The target is an NADPH-dependent FMN reductase from Parachlamydiales, or possibly one domain of it.

Target sequence: MNSKPLIILGSSRKDGHTAKAIDTITGTSPLPFVDLSSLNMTYFDYDFENRADDFIPLMEKVVEHNPLILATPVYWYTMSAVMKTFLDRWSDLLTFRKDLGKKLKGKDLYLITSFGTSMPKGFEEPFIQTADYMGMHFRGCFYFYSGKDPDLMKENERRVKEFKALLKKNGVLSS

The site spans strand residues, neighbouring loops and parts of nearby helices, mixing hydrophobic side chains with polar and charged ones. The binder is a 112-residue nanobody, numbered sequentially rather than by an antibody scheme.

Starting design: EVQLVESGGGLVQAGGSLRLSCVASGIINSNAPMAWYRQPPGNERDWVATIKGGSTDYADSVKGRFTVSRDNAKNTLYLQMNSLEPEDTATYYCWDNLRIIWGQGTLVTVSS

Nothing here is measured: every structure and every effect on binding is a model's prediction. At the start, the binder's CDR3 loop lies against target Phe33, Val34, Asp35 and Leu58, among others. Its CDR1 and CDR2 meet target Ser38, and its framework reaches Lys14, Asp23, Thr28 and Pro30. Each trial makes swaps in the best design so far and is compared with it.

Q: How does predicted affinity change with Thr50Arg/Leu98Phe/Ile100Thr?

A: It falls sharply, and the model cannot place the binder reliably. In CDR2, Thr50 only grazes target Lys14, where an arginine might be repelled. In CDR3, Leu98 rests against target Asp54, Pro57 and Leu58, and Ile100 against Leu6 and Lys61. Any of the swaps could be responsible.

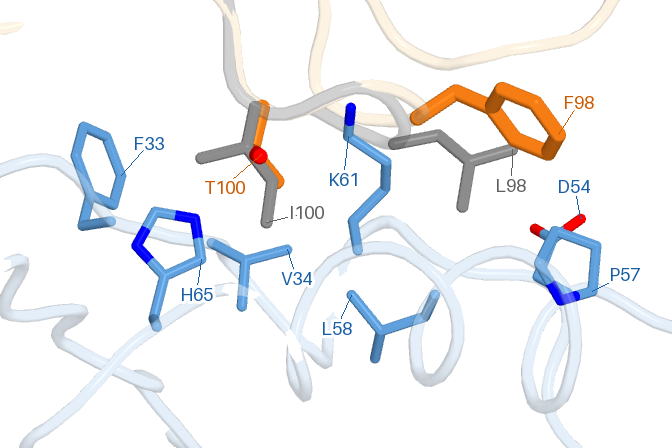
Ile100Thr and Leu98Phe, overlaid on the earlier pose near target Leu58 and Lys61, with old side chains gray, new ones orange and target residues blue. In every panel, a dashed line is a polar contact in that particular model; the text follows the consensus of the predictions, so the two can differ.

Q: Should Thr50Val/Leu98His/Ile100Leu be considered a downgrade?

A: Yes, a large predicted downgrade, with no dependable pose. Valine removes a hydroxyl, histidine brings a polar ring beside target Leu58, and leucine moves the branch point of the side chain beside target Leu6. Their effects cannot be separated.

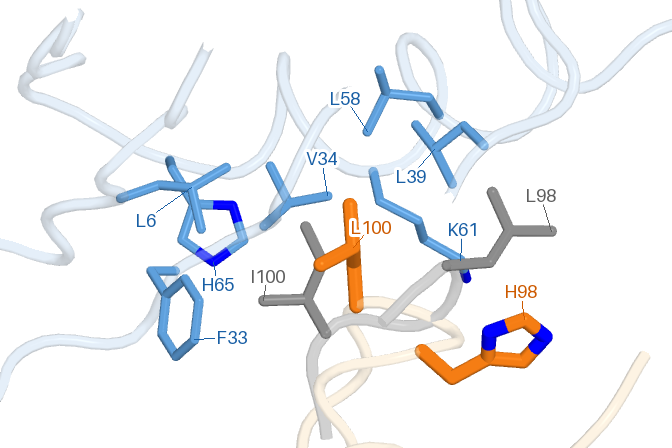
Ile100Leu and Leu98His near target Leu6, Leu58 and Lys61.

Q: Which word fits the Ile100Trp variant's binding, stronger or weaker?

A: Much weaker, the model predicts, and it finds no convincing complex. This swap stands alone, so position 100 matters. The space isoleucine fills by target Leu6 and Lys61 probably cannot take a bulky indole.

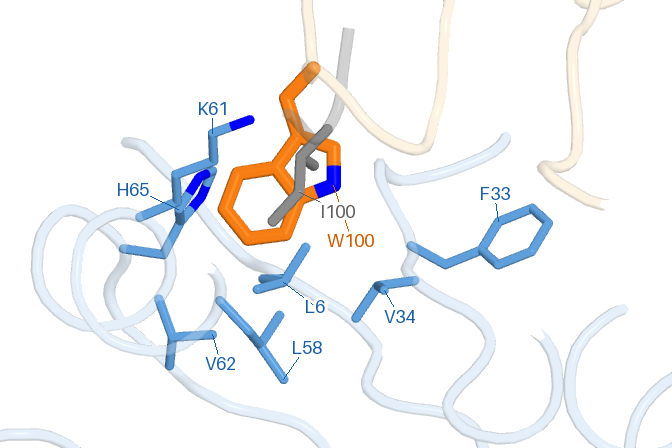
Ile100Trp near target Leu6, Val34 and Lys61.

Q: Gain, loss or no change from Pro33Ala?

A: A large predicted gain. This CDR1 position touches target Ser38 both before and after. Elsewhere, contact with target Val34 passes from binder Asn97 to Trp95, and binder Lys63 comes near the like-charged target Lys14. These shifts hardly explain the gain, though a small residue without proline's backbone constraint may let the binder settle better. Ala33 is carried forward.

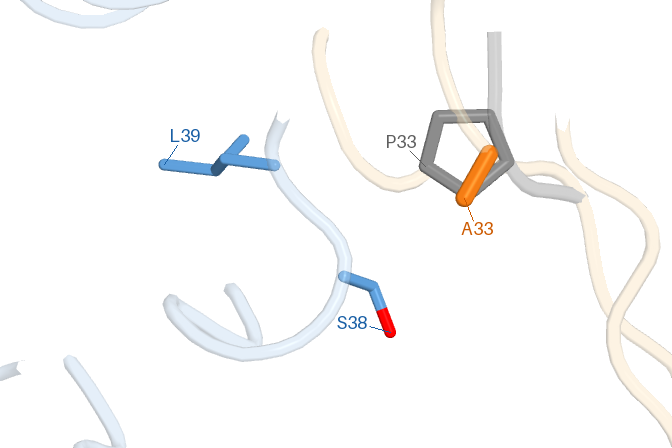
Pro33Ala beside target Ser38 and Leu39.

Q: Does binding survive Ser30Ile/Lys52His/Thr56Ile intact?

A: Yes, and it is predicted to improve. In CDR2, Lys52 touches target Ser38 and hydrogen-bonds to the backbone of Leu39. His52 lies against both and hydrogen-bonds to Asn40, as suits a ring that is both flat and polar. Positions 30 and 56 make no lasting contact either way.

Binder Trp47 also moves from target Arg13 to Lys14 and Asp15, Thr50 settles against Lys14, and binder Lys63 leaves that like charge. Histidine is a plausible contributor, but its effect is not isolated. All three swaps are kept.

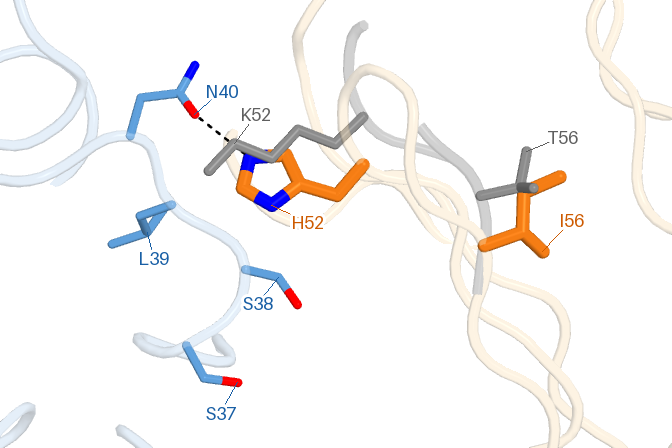
Lys52His and Thr56Ile with target Ser38, Leu39 and Asn40.

Q: Is the Ala33Leu variant a stronger binder than the best design so far?

A: No, it is predicted to be far weaker, and its placement is uncertain. Alanine already reaches target Ser38, so leucine probably crowds the spot. With alanine also beating proline, the position appears to favor a small side chain.

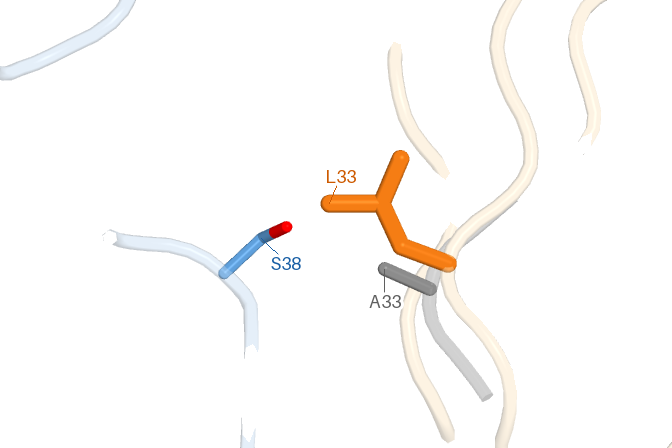
Ala33Leu beside target Ser38.

Q: What happens to predicted affinity with Ala33Asn/Asn97Arg/Ile100Ser?

A: It drops steeply, leaving no trustworthy pose. Binder Asn97 hydrogen-bonds to the backbone of target Asp35 and Ser38, a short-range job for which arginine may be too long. The other swaps enlarge position 33 and remove the hydrophobic bulk that now meets target Leu6 and Val34. Each could contribute.

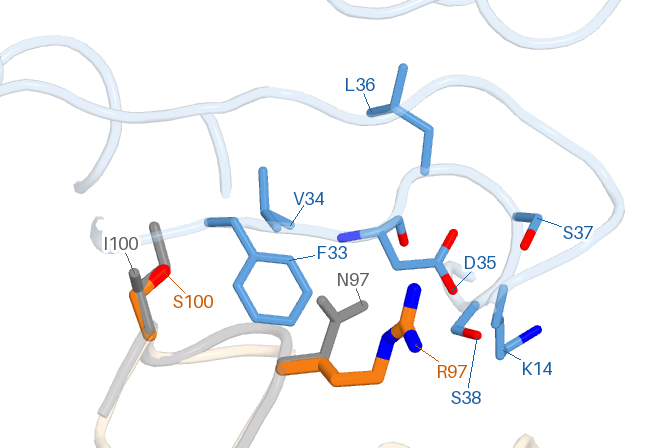
Ile100Ser and Asn97Arg, overlaid on the earlier pose near target Val34, Asp35 and Ser38.

Q: Would Trp95Asn/Asn97Tyr/Arg99Asn count as a downgrade?

A: Yes, a severe one in the prediction, and the binder sits differently. Trp95 covers target Phe33 and Val34, whereas Asn95 finds no stable partner. Tyr97 leaves the backbone bonds of Asn97 behind, touching target Lys61 and hydrogen-bonding to His65. Position 99 only brushes Lys61 in either form. The new contacts apparently do not make up for the old.

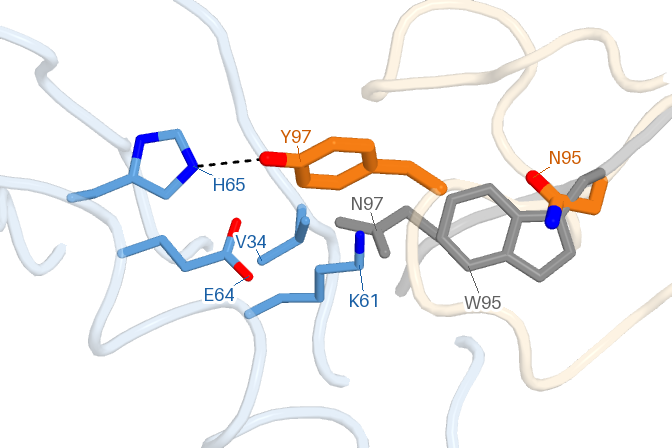
Asn97Tyr and Trp95Asn near target Val34, Lys61 and His65, with the old binder laid onto the new pose.

Q: Stronger or weaker with Ala33Pro/His52Tyr/Ile100Leu?

A: Far weaker by prediction, with no settled binding mode. Proline undoes a favorable swap, and tyrosine may be too long to copy histidine's bond to target Asn40. That leaves the effect of leucine beside target Leu6 and Val34 unknown.

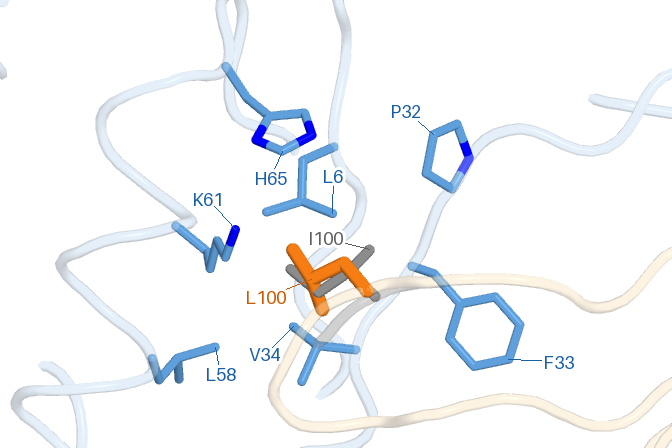
Ile100Leu near target Leu6, Phe33 and Val34.

Q: Does Trp95Asp/Leu98Met/Arg99Trp bring a gain, a loss or no change?

A: A large predicted loss, and the model cannot dock the variant with confidence. Aspartate puts a charge where tryptophan covers the hydrophobic target Phe33 and Val34, which is likely costly. The more flexible Met98 and bulkier Trp99 may add to that.

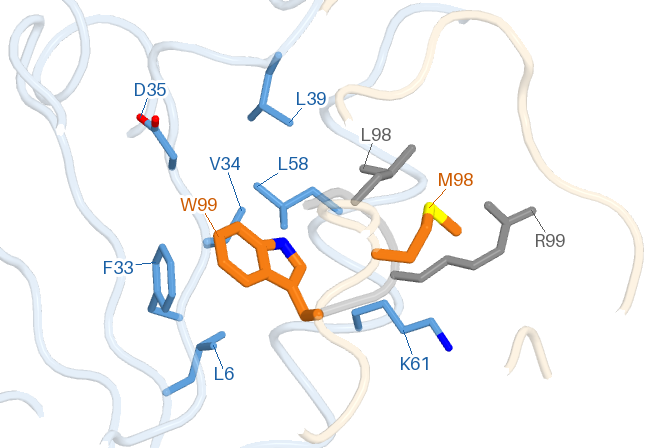
Leu98Met and Arg99Trp, overlaid on the earlier pose near target Leu39, Leu58 and Lys61.

Q: Does binding come through Ile100Val intact?

A: No, it is predicted to weaken greatly. Isoleucine sits firmly against target Leu6 and Val34, while valine, one carbon smaller, only skims Leu6, Pro32, Phe33, Lys61 and His65. Contact with Val34 also passes from binder Trp95 back to Asn97. Since tryptophan loses too, this spot seems to need a closely matched size.

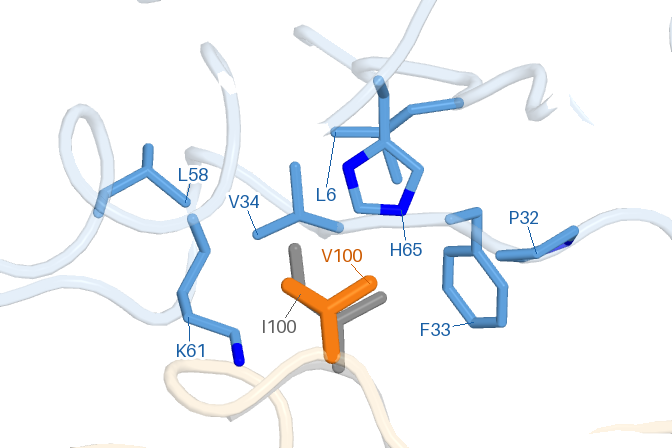
Ile100Val among target Leu6, Pro32, Phe33, Val34, Lys61 and His65.

Q: Does Asn31Pro/His52Met/Asn97Phe make a stronger binder?

A: No, a much weaker one in the model, without a reliable pose. Methionine and phenylalanine lack the polar groups that His52 offers target Asn40 and Asn97 offers the target backbone. Proline also stiffens CDR1, where Asn31 lightly touches Asn40. Lost hydrogen bonds are a reasonable suspect.

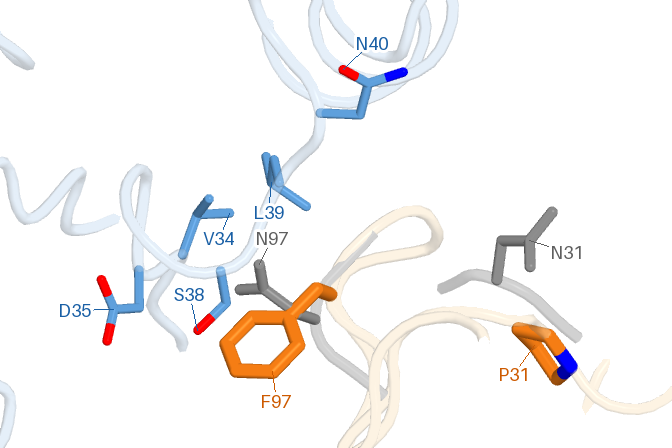
Asn97Phe and Asn31Pro near target Asp35, Ser38 and Asn40.

Q: How does predicted affinity respond to Leu98Glu?

A: It falls a long way, and no clear pose emerges. Leucine lies against target Asp54, Pro57 and Leu58. Glutamate would bring a negative charge next to both an aspartate and hydrophobic side chains, so repulsion and the cost of shedding water are likely causes.

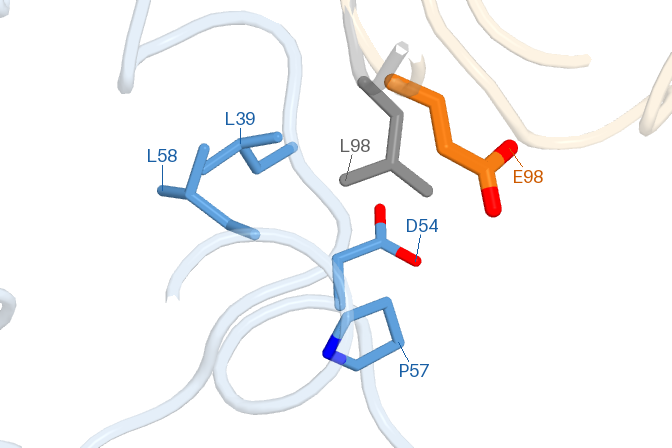
Leu98Glu, overlaid on the earlier pose near target Asp54, Pro57 and Leu58.

Q: Is Ala33Pro/His52Arg/Arg99Gly a downgrade from the best design so far?

A: Yes, a large computed downgrade. Pro33 touches target Ser38 and Leu39, but Arg52 keeps only Ser38, losing histidine's hold on Leu39 and Asn40. Position 99 stays marginal. Binder Tyr37 and Trp47 engage target Arg13, while contacts from Trp47 to Asp15, Thr50 to Lys14 and Trp95 to Val34 disappear. Binder Lys63 again approaches target Lys14. Much of the earlier rearrangement is reversed, though no single swap can be blamed.

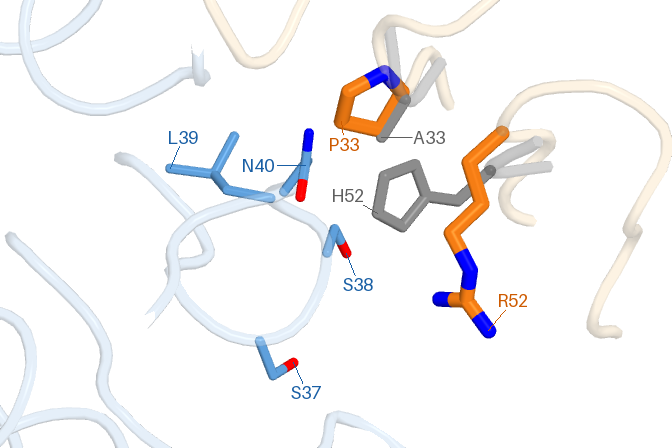
His52Arg and Ala33Pro beside target Ser38, Leu39 and Asn40.

Q: Is binding stronger or weaker with Thr50Pro?

A: Much weaker, by the model's estimate. Threonine rests against target Lys14, and proline makes no consistent contact. Binder Trp47 also loses target Asp15 and His52 loses Leu39, although Asn97 picks up Val34 and Leu98 picks up Leu39. Proline lacks a backbone NH and may distort this stretch of CDR2, disturbing its neighbours.

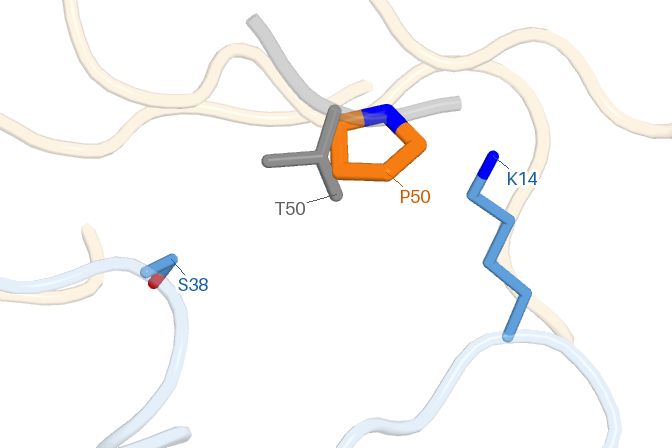
Thr50Pro with target Lys14 and Ser38.

Q: Gain, loss or no change with Asn97Leu?

A: A heavy predicted loss, with the binder's position unresolved. Leucine is close to asparagine in size and shape, but its side chain cannot hydrogen-bond to the backbone of target Asp35 and Ser38. That points to the amide's bonds as what counts.

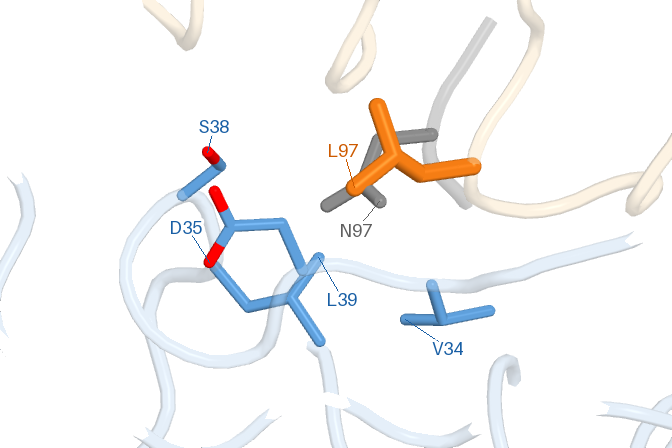
Asn97Leu near target Asp35 and Ser38.

Q: Does binding hold up under Trp95Leu/Asn97Asp/Leu98Ser?

A: No, it is predicted to weaken badly, and no credible complex forms. Leucine offers target Phe33 less surface than tryptophan, and serine offers Leu58 less than leucine. Aspartate keeps asparagine's shape but loses its donor group and sets a negative charge by target Asp35. All are plausible costs.

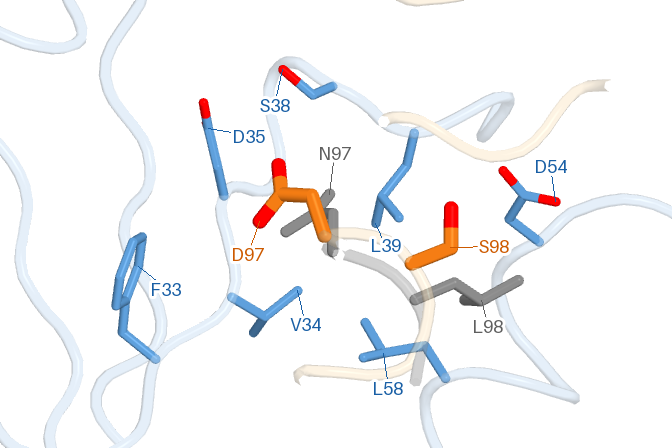
Asn97Asp and Leu98Ser, overlaid on the earlier pose near target Asp35, Asp54 and Leu58.

Q: Is the Ala32Ser/Asp57Thr/Arg99Gly variant stronger than the best design so far?

A: Yes, it is predicted to be stronger. Position 32 in CDR1 stays off the target, Thr57 in CDR2 begins to graze target Lys14, and position 99 still just brushes Lys61. Binder Ile100 trades target Val34 for Pro32 and Lys61, and Leu98 loses Pro57. Removing arginine may ease repulsion from Lys61 or let CDR3 relax, but Gly99 also appears in a losing variant, and the contacts do not settle the cause. All three swaps are kept.

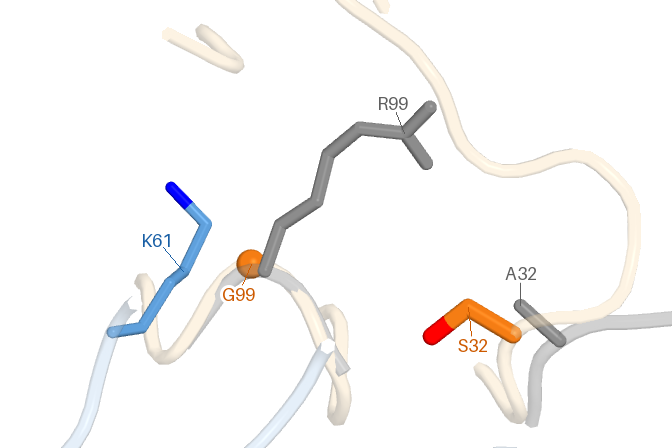
Arg99Gly and Ala32Ser, with target Lys61.

The best design overall carries Ser30Ile/Ala32Ser/Pro33Ala/Lys52His/Thr56Ile/Asp57Thr/Arg99Gly. It is predicted to bind far better than the start, with a confidently modelled interface.

Final design: EVQLVESGGGLVQAGGSLRLSCVASGIININSAMAWYRQPPGNERDWVATIHGGSITYADSVKGRFTVSRDNAKNTLYLQMNSLEPEDTATYYCWDNLGIIWGQGTLVTVSS

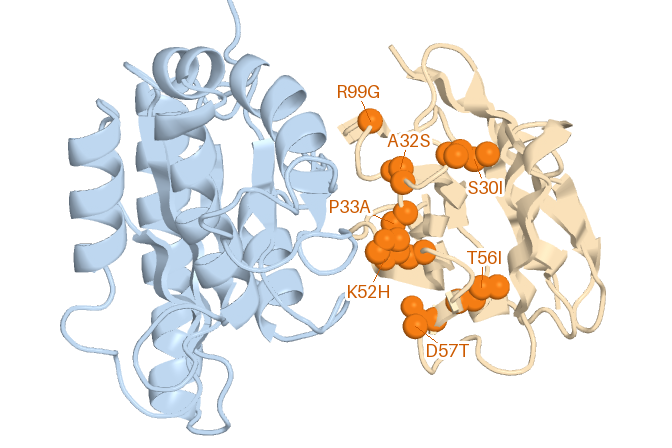
The whole final complex, with the target pale blue, the binder pale orange and side chains that differ from the start as orange spheres.

In CDR3, the predictions favor a close hydrophobic fit around a polar anchor. Binder Trp95 covers target Phe33, Val34 and Asp35 and hydrogen-bonds to the Phe33 backbone, though it is never swapped alone. Position 97 wants asparagine's amide for the backbone of Asp35 and Ser38. Position 98 suits leucine against Leu39, Asp54 and Leu58, and position 100 suits isoleucine against Leu6, Pro32 and Lys61.

Around target Ser38, they favor a small alanine at binder position 33. Histidine at 52 belongs to a winning combination and reaches target Leu39 and Asn40. Binder Thr50 and Trp47 meet target Lys14, while the untested framework residues Gln39, Glu44 and Arg45 contact Thr28, Asp23 and Pro30 respectively.

The single swaps argue against proline or leucine at 33, proline at 50, a hydrophobic stand-in at 97, a negative charge at 98, and either extra bulk or a shorter side chain at 100. The predicted gains come from changes around the CDR3 residues at 95, 97, 98 and 100, with those residues left in place.